Reading a cupin's surface through mutations in a minibinder

A tryptophan, set in a loop beside strands rich in aromatic and aliphatic side chains, is the landmark of this binding site. It belongs to our target, a cupin from a Bacillota bacterium, and facing it is a helical minibinder of 84 residues. All structures and binding changes here come from calculations on modelled interfaces, and none is measured.

Target: MKKFPEFIRNEKNRVPDAPEGMEGFVFDGADGSQVVLWENSSGGSVGLHSHDYWEYCYVLDGVYEGIVDGKPVTLGPGDECVIPPGVPHEGKHSANYRALDIFGGQRVKR

Starting binder: DDEEDARALRMMLADNLERRVRQLRQLPADRRRVDTEEVQRIIDRVRREGGGSFALIARLVELTREIRDEVREYRRRFGGRPPR

Predicted complex (target, then binder):
């Protein structure tokens, strides 16, 4: 599985209590936004949820298969999905999955 | 410390986008839809700024995808096997 460079993988930025099959590194923006870089060796899923800030999901490796506002989406490397605030979404990622999530708010509490 | 990590992330994203710009610039100028000079100005701004903003980071990611798609489409239409 391809790994992010070591300067990204600083342990102090590791997402705490990540869902099974997910490992990530989180970075805070000065405007209250967050970026999470996911490095998931095994497949997994994230159940139906919503949040009051928007999300951009960009796939770097592997495949994401989800449902956003009741519509199925499939994202491969270089594909994106934009999720407006309040929109229900859920999905699953493949094994060997790397992605960049950009949130308009604080998705990860630490 | 957190600022150093955020700066490193911004530099990685900017470097990746700059590699994509170089790929796009290998295409004939009259075949490029993305304004590479405007993209380079965004890259330079990201490298200079100390605190990341979500809008600027999201813009970088979006532009990286657009450039990749443009290069792929050109290669699909014009970059096949050369004529004999």
């Amino acid at each position: 599985m391809k790994k992010f460079p070591e300067f990204i993988r600083n342990e102090k930025n590791r997402v705490p209590d990540a869902p099974e099959g997910m490992e990530g590194f989180v970075f805070d923006g000065a405007d209250g936004s967050q970026v999470v870089l996911w490095e998931n060796s095994s497949g997994g899923s994230v159940g139906l949820h919503s949040h009051d800030y928007w999300e951009y999901c960009y796939v770097l490796d592997g495949v994401y298969e989800g449902i956003v506002d009741g519509k199925p989406v499939t994202l491969g490397p270089g594909d994106e999905c934009v999720i407006p605030p309040g929109v229900p979404h859920e999905g699953k990622h493949s094994a060997n999955y790397r992605a960049l999530d950009i949130f308009g708010g604080q998705r990860v509490k630490r | 410390d957190d600022e150093e990590d955020a700066r490193a992330l911004r530099m990685m994203l900017a470097d990746n986008l700059e590699r994509r710009v170089r790929q796009l610039r290998q295409l004939p100028a009259d075949r490029r839809r993305v304004d590479t000079e405007e993209v380079q100005r965004i890259i330079d701004r990201v490298r200079r700024e100390g605190g990341g903003s979500f809008a600027l980071i999201a813009r970088l990611v979006e532009l990286t995808r657009e450039i990749r798609d443009e290069v792929r489409e050109y290669r699909r239409r014009f970059g096949g096997r050369p004529p004999r």

The binder starts out making contact mainly through helices 1 and 3. Each mutant changes the running best, initially this starting design, and is compared with it.

1. Q: What does S53E/F54P do, where a loop leads into helix 3? A: It is predicted to be deleterious. Binder Phe54 lies against target Trp54, Ile102 and Phe103, and its backbone hydrogen-bonds to target Asp31 and Ser33. The mutant has no reliable pose. Proline lacks both the aromatic ring and a backbone NH, and the new glutamate may repel target Asp31, so either could be responsible.

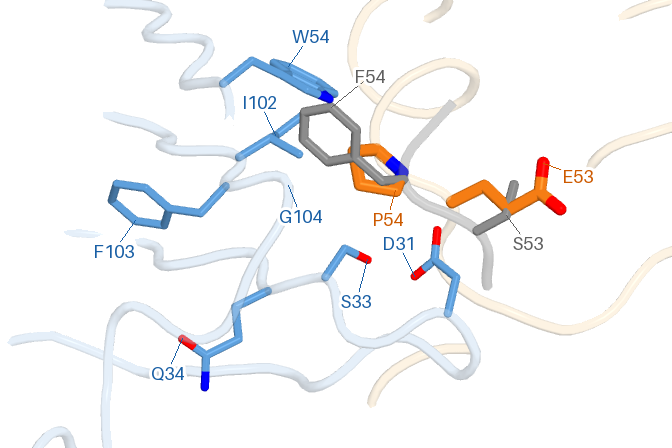
S53E/F54P near target Asp31, Ser33, Trp54 and Ile102, with old side chains gray, new ones orange and target residues blue. In every panel, a dashed line is a polar contact in that particular model; the text goes by what most predictions agree on, which may be fewer bonds.

2. Q: How does L9A/S53E/F54E fare? A: It is a poorer predicted binder. Binder Leu9, in helix 1, touches target Ile8, Phe27, Val35 and Leu37. Trimming it while replacing binder Phe54 with a charge plausibly weakens two hydrophobic anchors at once, and no dependable complex emerges.

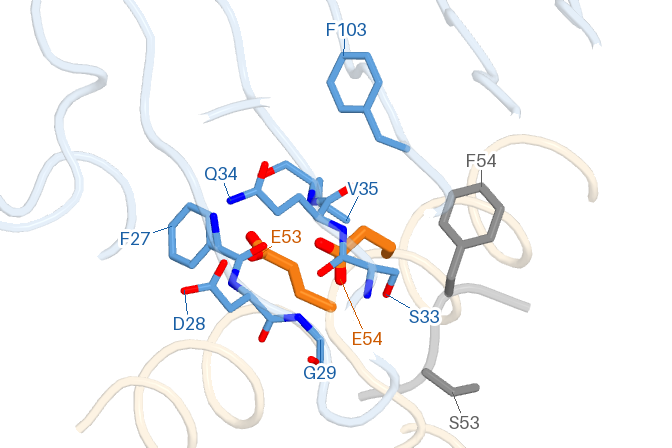
S53E/F54E laid onto the earlier pose, near target Phe27, Ser33, Val35 and Phe103.

3. Q: What about M12I/E70I, in helices 1 and 3? A: The pair is expected to reduce affinity. Binder Met12 rests on target Phe7 and Ile8, while binder Glu70 has no lasting partner. Branched isoleucine might fit here less easily than flexible methionine, but the mutant's pose is too uncertain to tell.

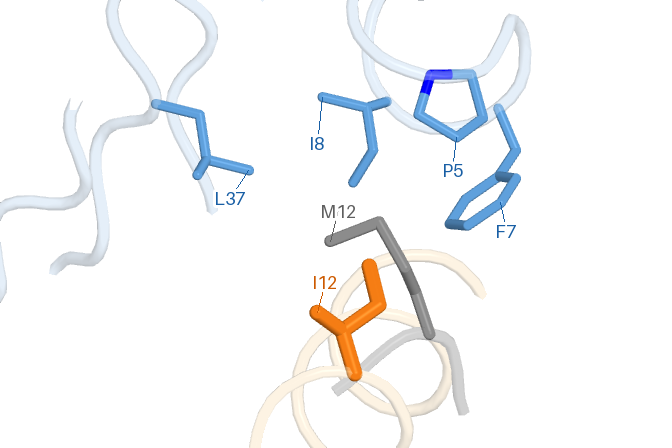
M12I beside target Pro5, Phe7, Ile8 and Leu37.

4. Q: What comes of E3A/V61F? A: A predicted gain, and a new running best. In helix 3, binder Phe61 keeps valine's contacts with target Tyr58 and Leu100 and also reaches target Tyr56. Binder Ala58 now meets target Trp54 and Tyr56. Binder position 3 has no steady contact either way, so aromatic packing is the likelier cause, though it is not isolated.

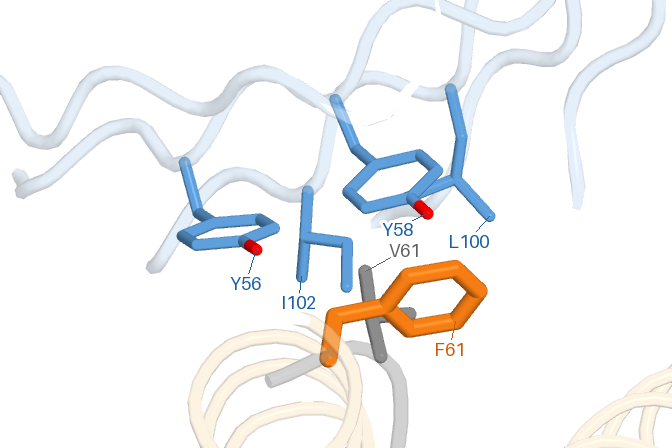
V61F among target Tyr56, Tyr58, Leu100 and Ile102.

5. Q: How does S53E/F54P/F61V compare? A: It is predicted to be strongly deleterious. In the running best, binder Ser53 hydrogen-bonds to target Asp31, and binder Phe54 now lies along target Phe27 to Gly29 and Ser33 to Val35. The mutant replaces both and gives up the Phe61 ring, probably too much to lose together. Its placement is unresolved.

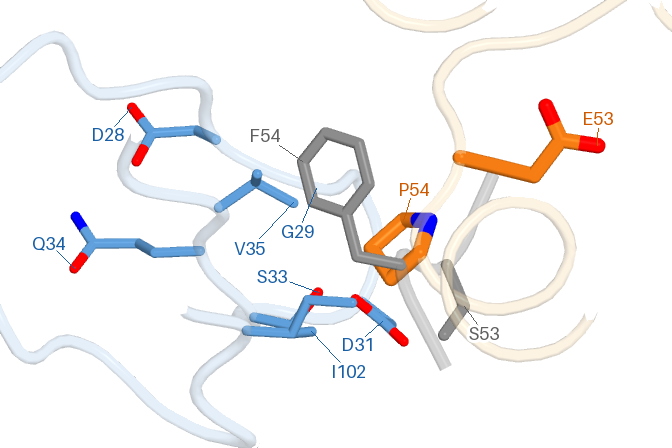
S53E/F54P near target Asp28, Asp31, Ser33 and Val35.

6. Q: What is the effect of I57V/E73R, both in helix 3? A: It is expected to hurt. Binder Ile57 leans on target Ile102, and valine, one carbon smaller, may fall short. Binder Glu73 has no regular target contact, but without a trustworthy pose its charge reversal cannot be ruled out.

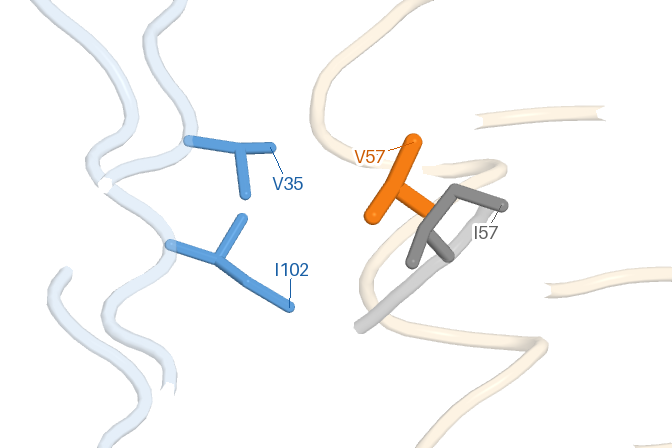
I57V next to target Val35 and Ile102.

7. Q: And E62R alone? A: This helix 3 mutation is a predicted loss. Binder Glu62 sits against target Tyr56. In the starting design it lay near target Glu80, so a positive charge might seem attractive, yet arginine yields no convincing pose. The contacts do not explain why.

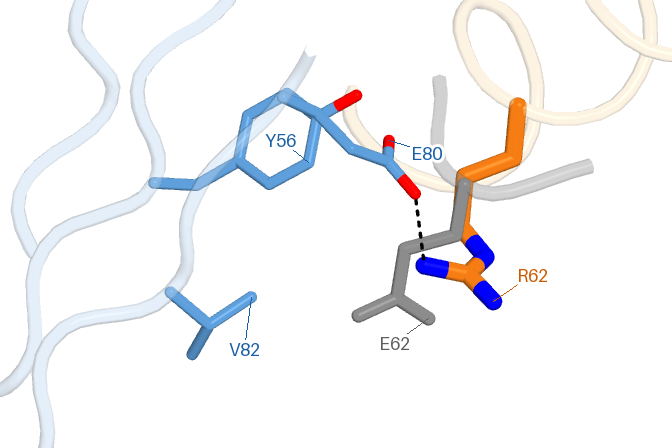
E62R near target Tyr56, Glu80 and Val82.

8. Q: Where does F54E/F61V land? A: It is a far poorer predicted binder. Helix 3 loses the ring beside target Val35 and the ring against target Tyr56 and Tyr58, and the complex cannot be placed with confidence. A carboxylate, costly to strip of water, is probably an ill-suited substitute on this surface.

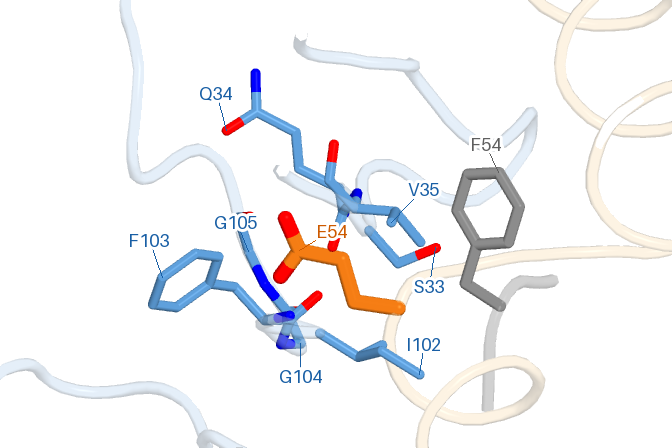
F54E laid onto the earlier pose, near target Ser33, Val35, Ile102 and Phe103.

9. Q: What happens with L13W/F61R? A: Affinity is expected to fall sharply. Binder Leu13, in helix 1, and binder Phe61 both touch target Leu100. Tryptophan may crowd this shared spot while arginine brings charge into it, although no clear pose is available to check either idea.

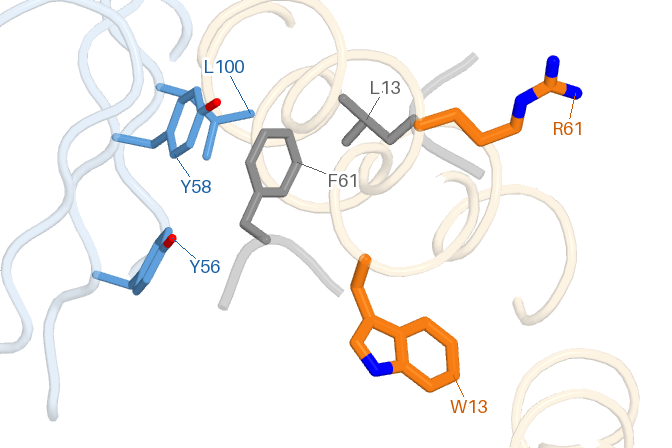
L13W/F61R laid onto the earlier pose, by target Tyr56, Tyr58 and Leu100.

10. Q: How about L13Y/G52V? A: It is expected to hurt considerably. Another large ring replaces binder Leu13 at target Leu100. Binder Gly52, in the loop, only grazes target Gly29 and Ala30, but valine would restrict the backbone there. Either could account for the lack of a settled pose.

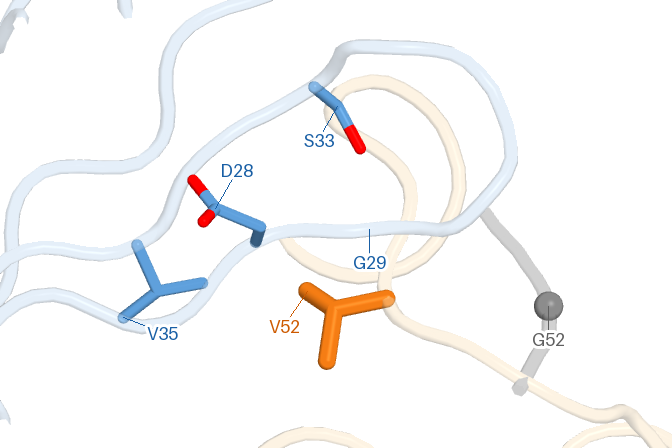
G52V laid onto the earlier pose, near target Asp28, Gly29, Ser33 and Val35.

11. Q: What does D5E/F61V/E62K bring? A: A large predicted loss. Binder Asp5, in helix 1, forms a salt bridge with target Lys12, hydrogen-bonds to target Asn13 and touches target Phe27. Glutamate keeps the charge but lengthens the side chain, while helix 3 loses Phe61 and reverses a charge beside target Tyr56. With no credible pose, their shares cannot be separated.

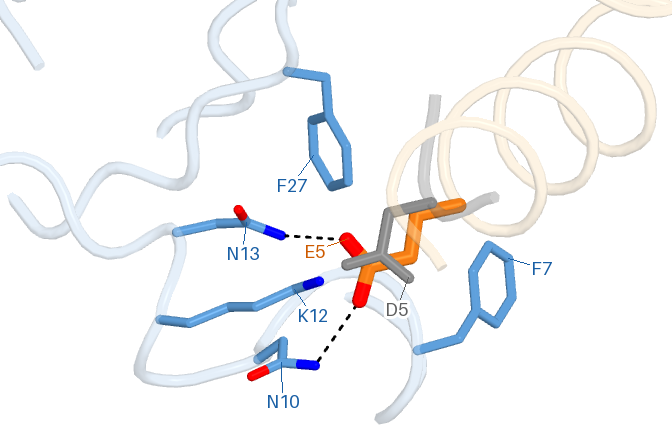
D5E near target Lys12, Asn13 and Phe27.

12. Q: What does D5Q do by itself? A: It is predicted to be deleterious. Glutamine is longer than aspartate and, being neutral, cannot form the salt bridge with target Lys12. The modelled placement is unreliable, so this mutant alone cannot distinguish an effect of size from one of charge.

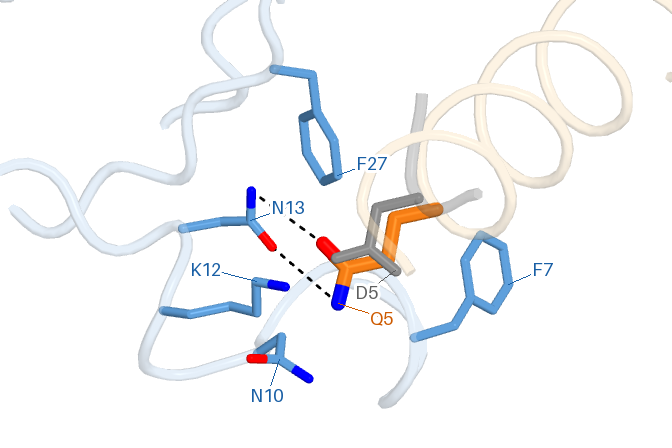
D5Q beside target Asn10, Lys12, Asn13 and Phe27.

13. Q: What is the verdict on L9Y/A58Q? A: It is expected to enhance affinity and becomes the running best. Binder Tyr9 keeps target Phe27 and Val35 but leaves Ile8 and Leu37, and binder Gln58 retains only target Tyr56. Meanwhile binder Phe54 moves from target Phe27 toward Trp54 and Tyr56, regaining its backbone bond to target Asp31. That reseating may matter more than either new side chain's own contacts.

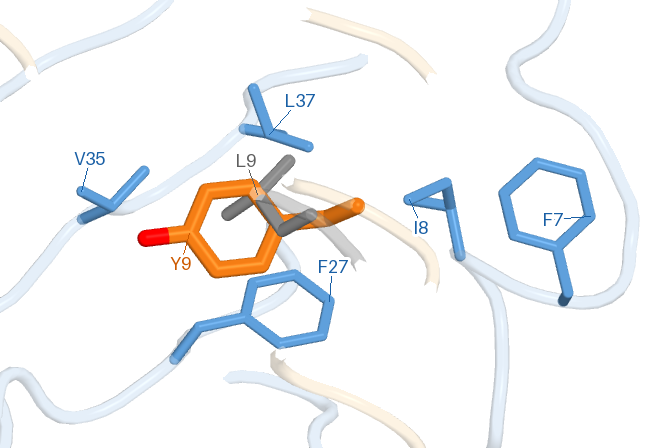
L9Y among target Ile8, Phe27, Val35 and Leu37.

14. Q: And D5A on its own? A: It is predicted to be beneficial and is carried forward. The bonds from binder Asp5 to target Lys12 and Asn13 disappear, and the pose shifts. Binder Ala5 settles against target Ile8 and Phe27, while binder Asp2 takes over the hydrogen bond to target Asn13. The charge is evidently dispensable, and a small, helix-favoring residue may permit a fit that glutamine does not.

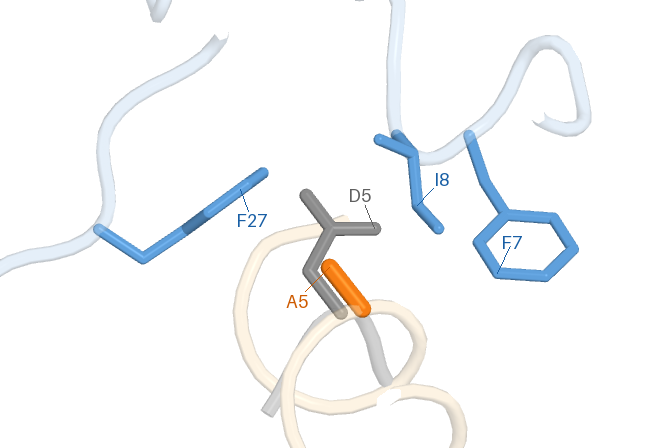
D5A with the old binder laid onto the new pose, near target Phe7, Ile8 and Phe27.

15. Q: How does E4Y/M12H/G52S perform? A: It is a poorer predicted binder. Binder Met12 now lies against target Phe4, Leu60 and Leu100, whereas histidine touches target Tyr58 and Leu60, and its polar ring may suit this greasy patch less well. Binder Arg19 also loses its hydrogen bond to the backbone of target Gly78. Binder Tyr4 meets target Phe7 as glutamate did, and binder Ser52 finds no steady partner.

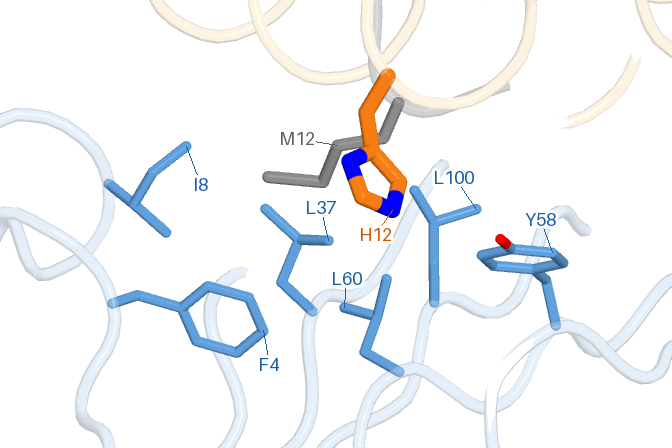
M12H among target Phe4, Tyr58, Leu60 and Leu100.

16. Q: What follows from Y9V/M12I/V46A? A: A predicted loss. Binder Val9 keeps target Leu37 but drops tyrosine's contacts with Val35 and Leu100. Binder Ile12 trades target Phe4 and Leu60 for Tyr58, and binder Asp2 loses its salt bridge to target Lys12. Thinner packing under helix 1 could be the cause, though V46A, away from the target in helix 2, might affect the fold.

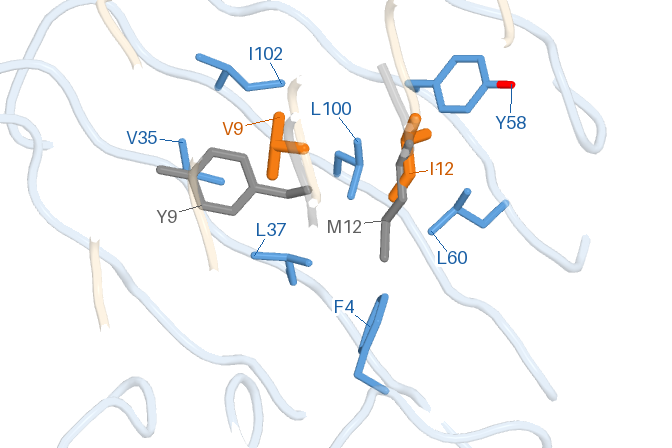
Y9V/M12I near target Val35, Leu37, Tyr58 and Leu100.

17. Q: What results from A6W/A8L/T64S? A: It is expected to help and takes over as the running best. Binder Ala6 had no steady contact, but Trp6 spreads across target Phe27, Asp28, Gly29 and Val35. Binder Leu8 adds target Pro5 and Ile8 to alanine's contact with Phe7. Binder Ser64 and Asn16 now hydrogen-bond to target Glu80, though binder Arg68 loses its salt bridge there. Any of the three mutations could contribute.

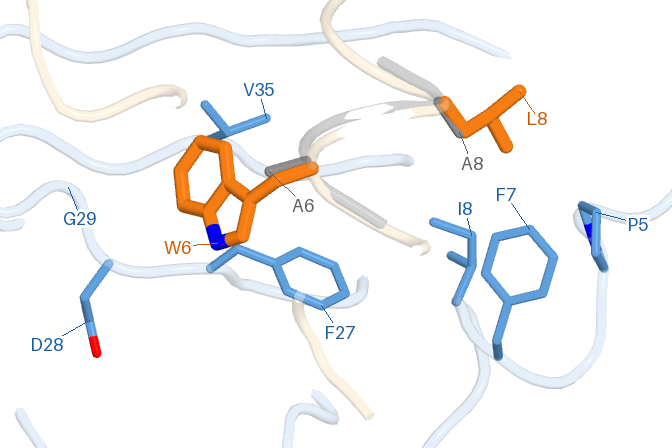
A6W/A8L against target Pro5, Phe7, Phe27 and Val35.

18. Q: How does Y9A/M12I/D69E turn out? A: It is a better predicted binder and is kept. Binder Ala9 only brushes the target where tyrosine covered Val35 and Ile102, but binder Trp6 gains a hydrogen bond to the backbone of target Phe27. Binder Ile12 touches target Tyr58, Leu60 and Leu100, while binder Glu69 stays out of steady contact. Alanine at 9 and isoleucine at 12 both appeared in predicted losses earlier, so perhaps they suit this shifted pose, with Trp6 now covering target Val35.

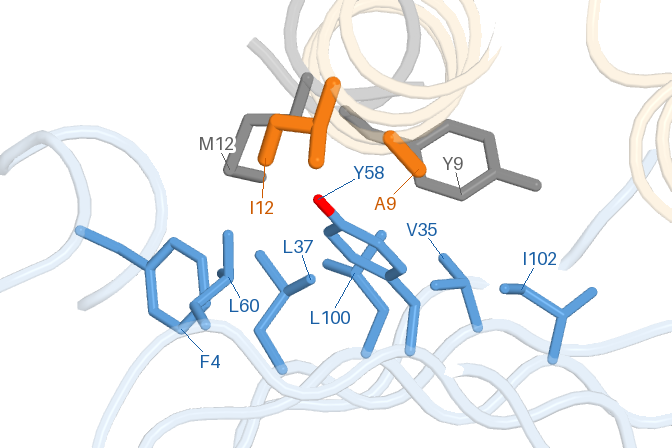
Y9A/M12I near target Val35, Tyr58, Leu60 and Leu100.

This last mutant is the overall best, a far better predicted binder than the start, with a confidently modelled interface. It carries E3A/D5A/A6W/A8L/L9A/M12I/A58Q/V61F/T64S/D69E.

Final binder: DDAEAWRLARMILADNLERRVRQLRQLPADRRRVDTEEVQRIIDRVRREGGGSFALIQRLFELSREIREEVREYRRRFGGRPPR

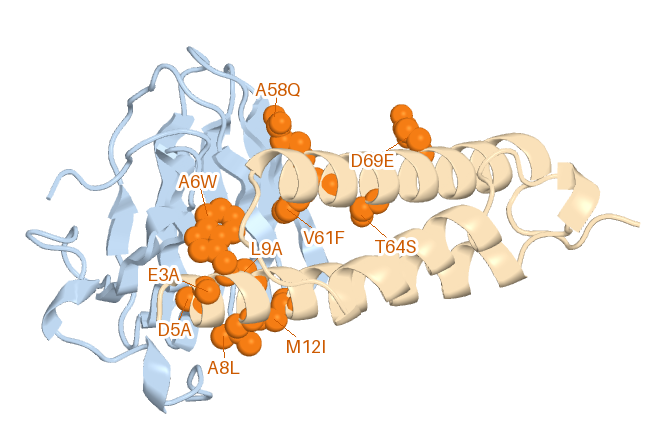
The whole final complex, with the target pale blue, the binder pale orange and side chains that differ from the start as orange spheres.

So what does this cupin want? The predictions favor broad hydrophobic coverage anchored by aromatic rings. Binder Trp6 spans target Phe27 to Val35, binder Phe54 sits by target Trp54 and Phe103, and binder Phe61 lies against target Tyr56. Aliphatic side chains fill in around them: binder Leu8 on target Pro5 and Phe7, binder Ile12 and Leu13 on target Tyr58 and Leu100, and binder Ile57 on target Ile102. Small residues are favored at binder position 5 and, alongside Trp6, at 9.

At the polar edge, the favored design offers hydrogen-bond donors and positive charge. Binder Asn16, Arg20, Ser64 and Arg68 engage target Glu80, binder Arg19 and Arg20 reach the backbone of target Gly78, and binder Gln58 bonds to target Tyr56.

The predictions argue against glutamine at binder position 5 and arginine at 62, each tested alone. From combined mutations only, they also disfavor proline or glutamate at 54, valine or arginine at 61, large rings at 13, histidine at 12 and valine at 57. Because poses shift, a substitution is best judged again whenever its neighbors change.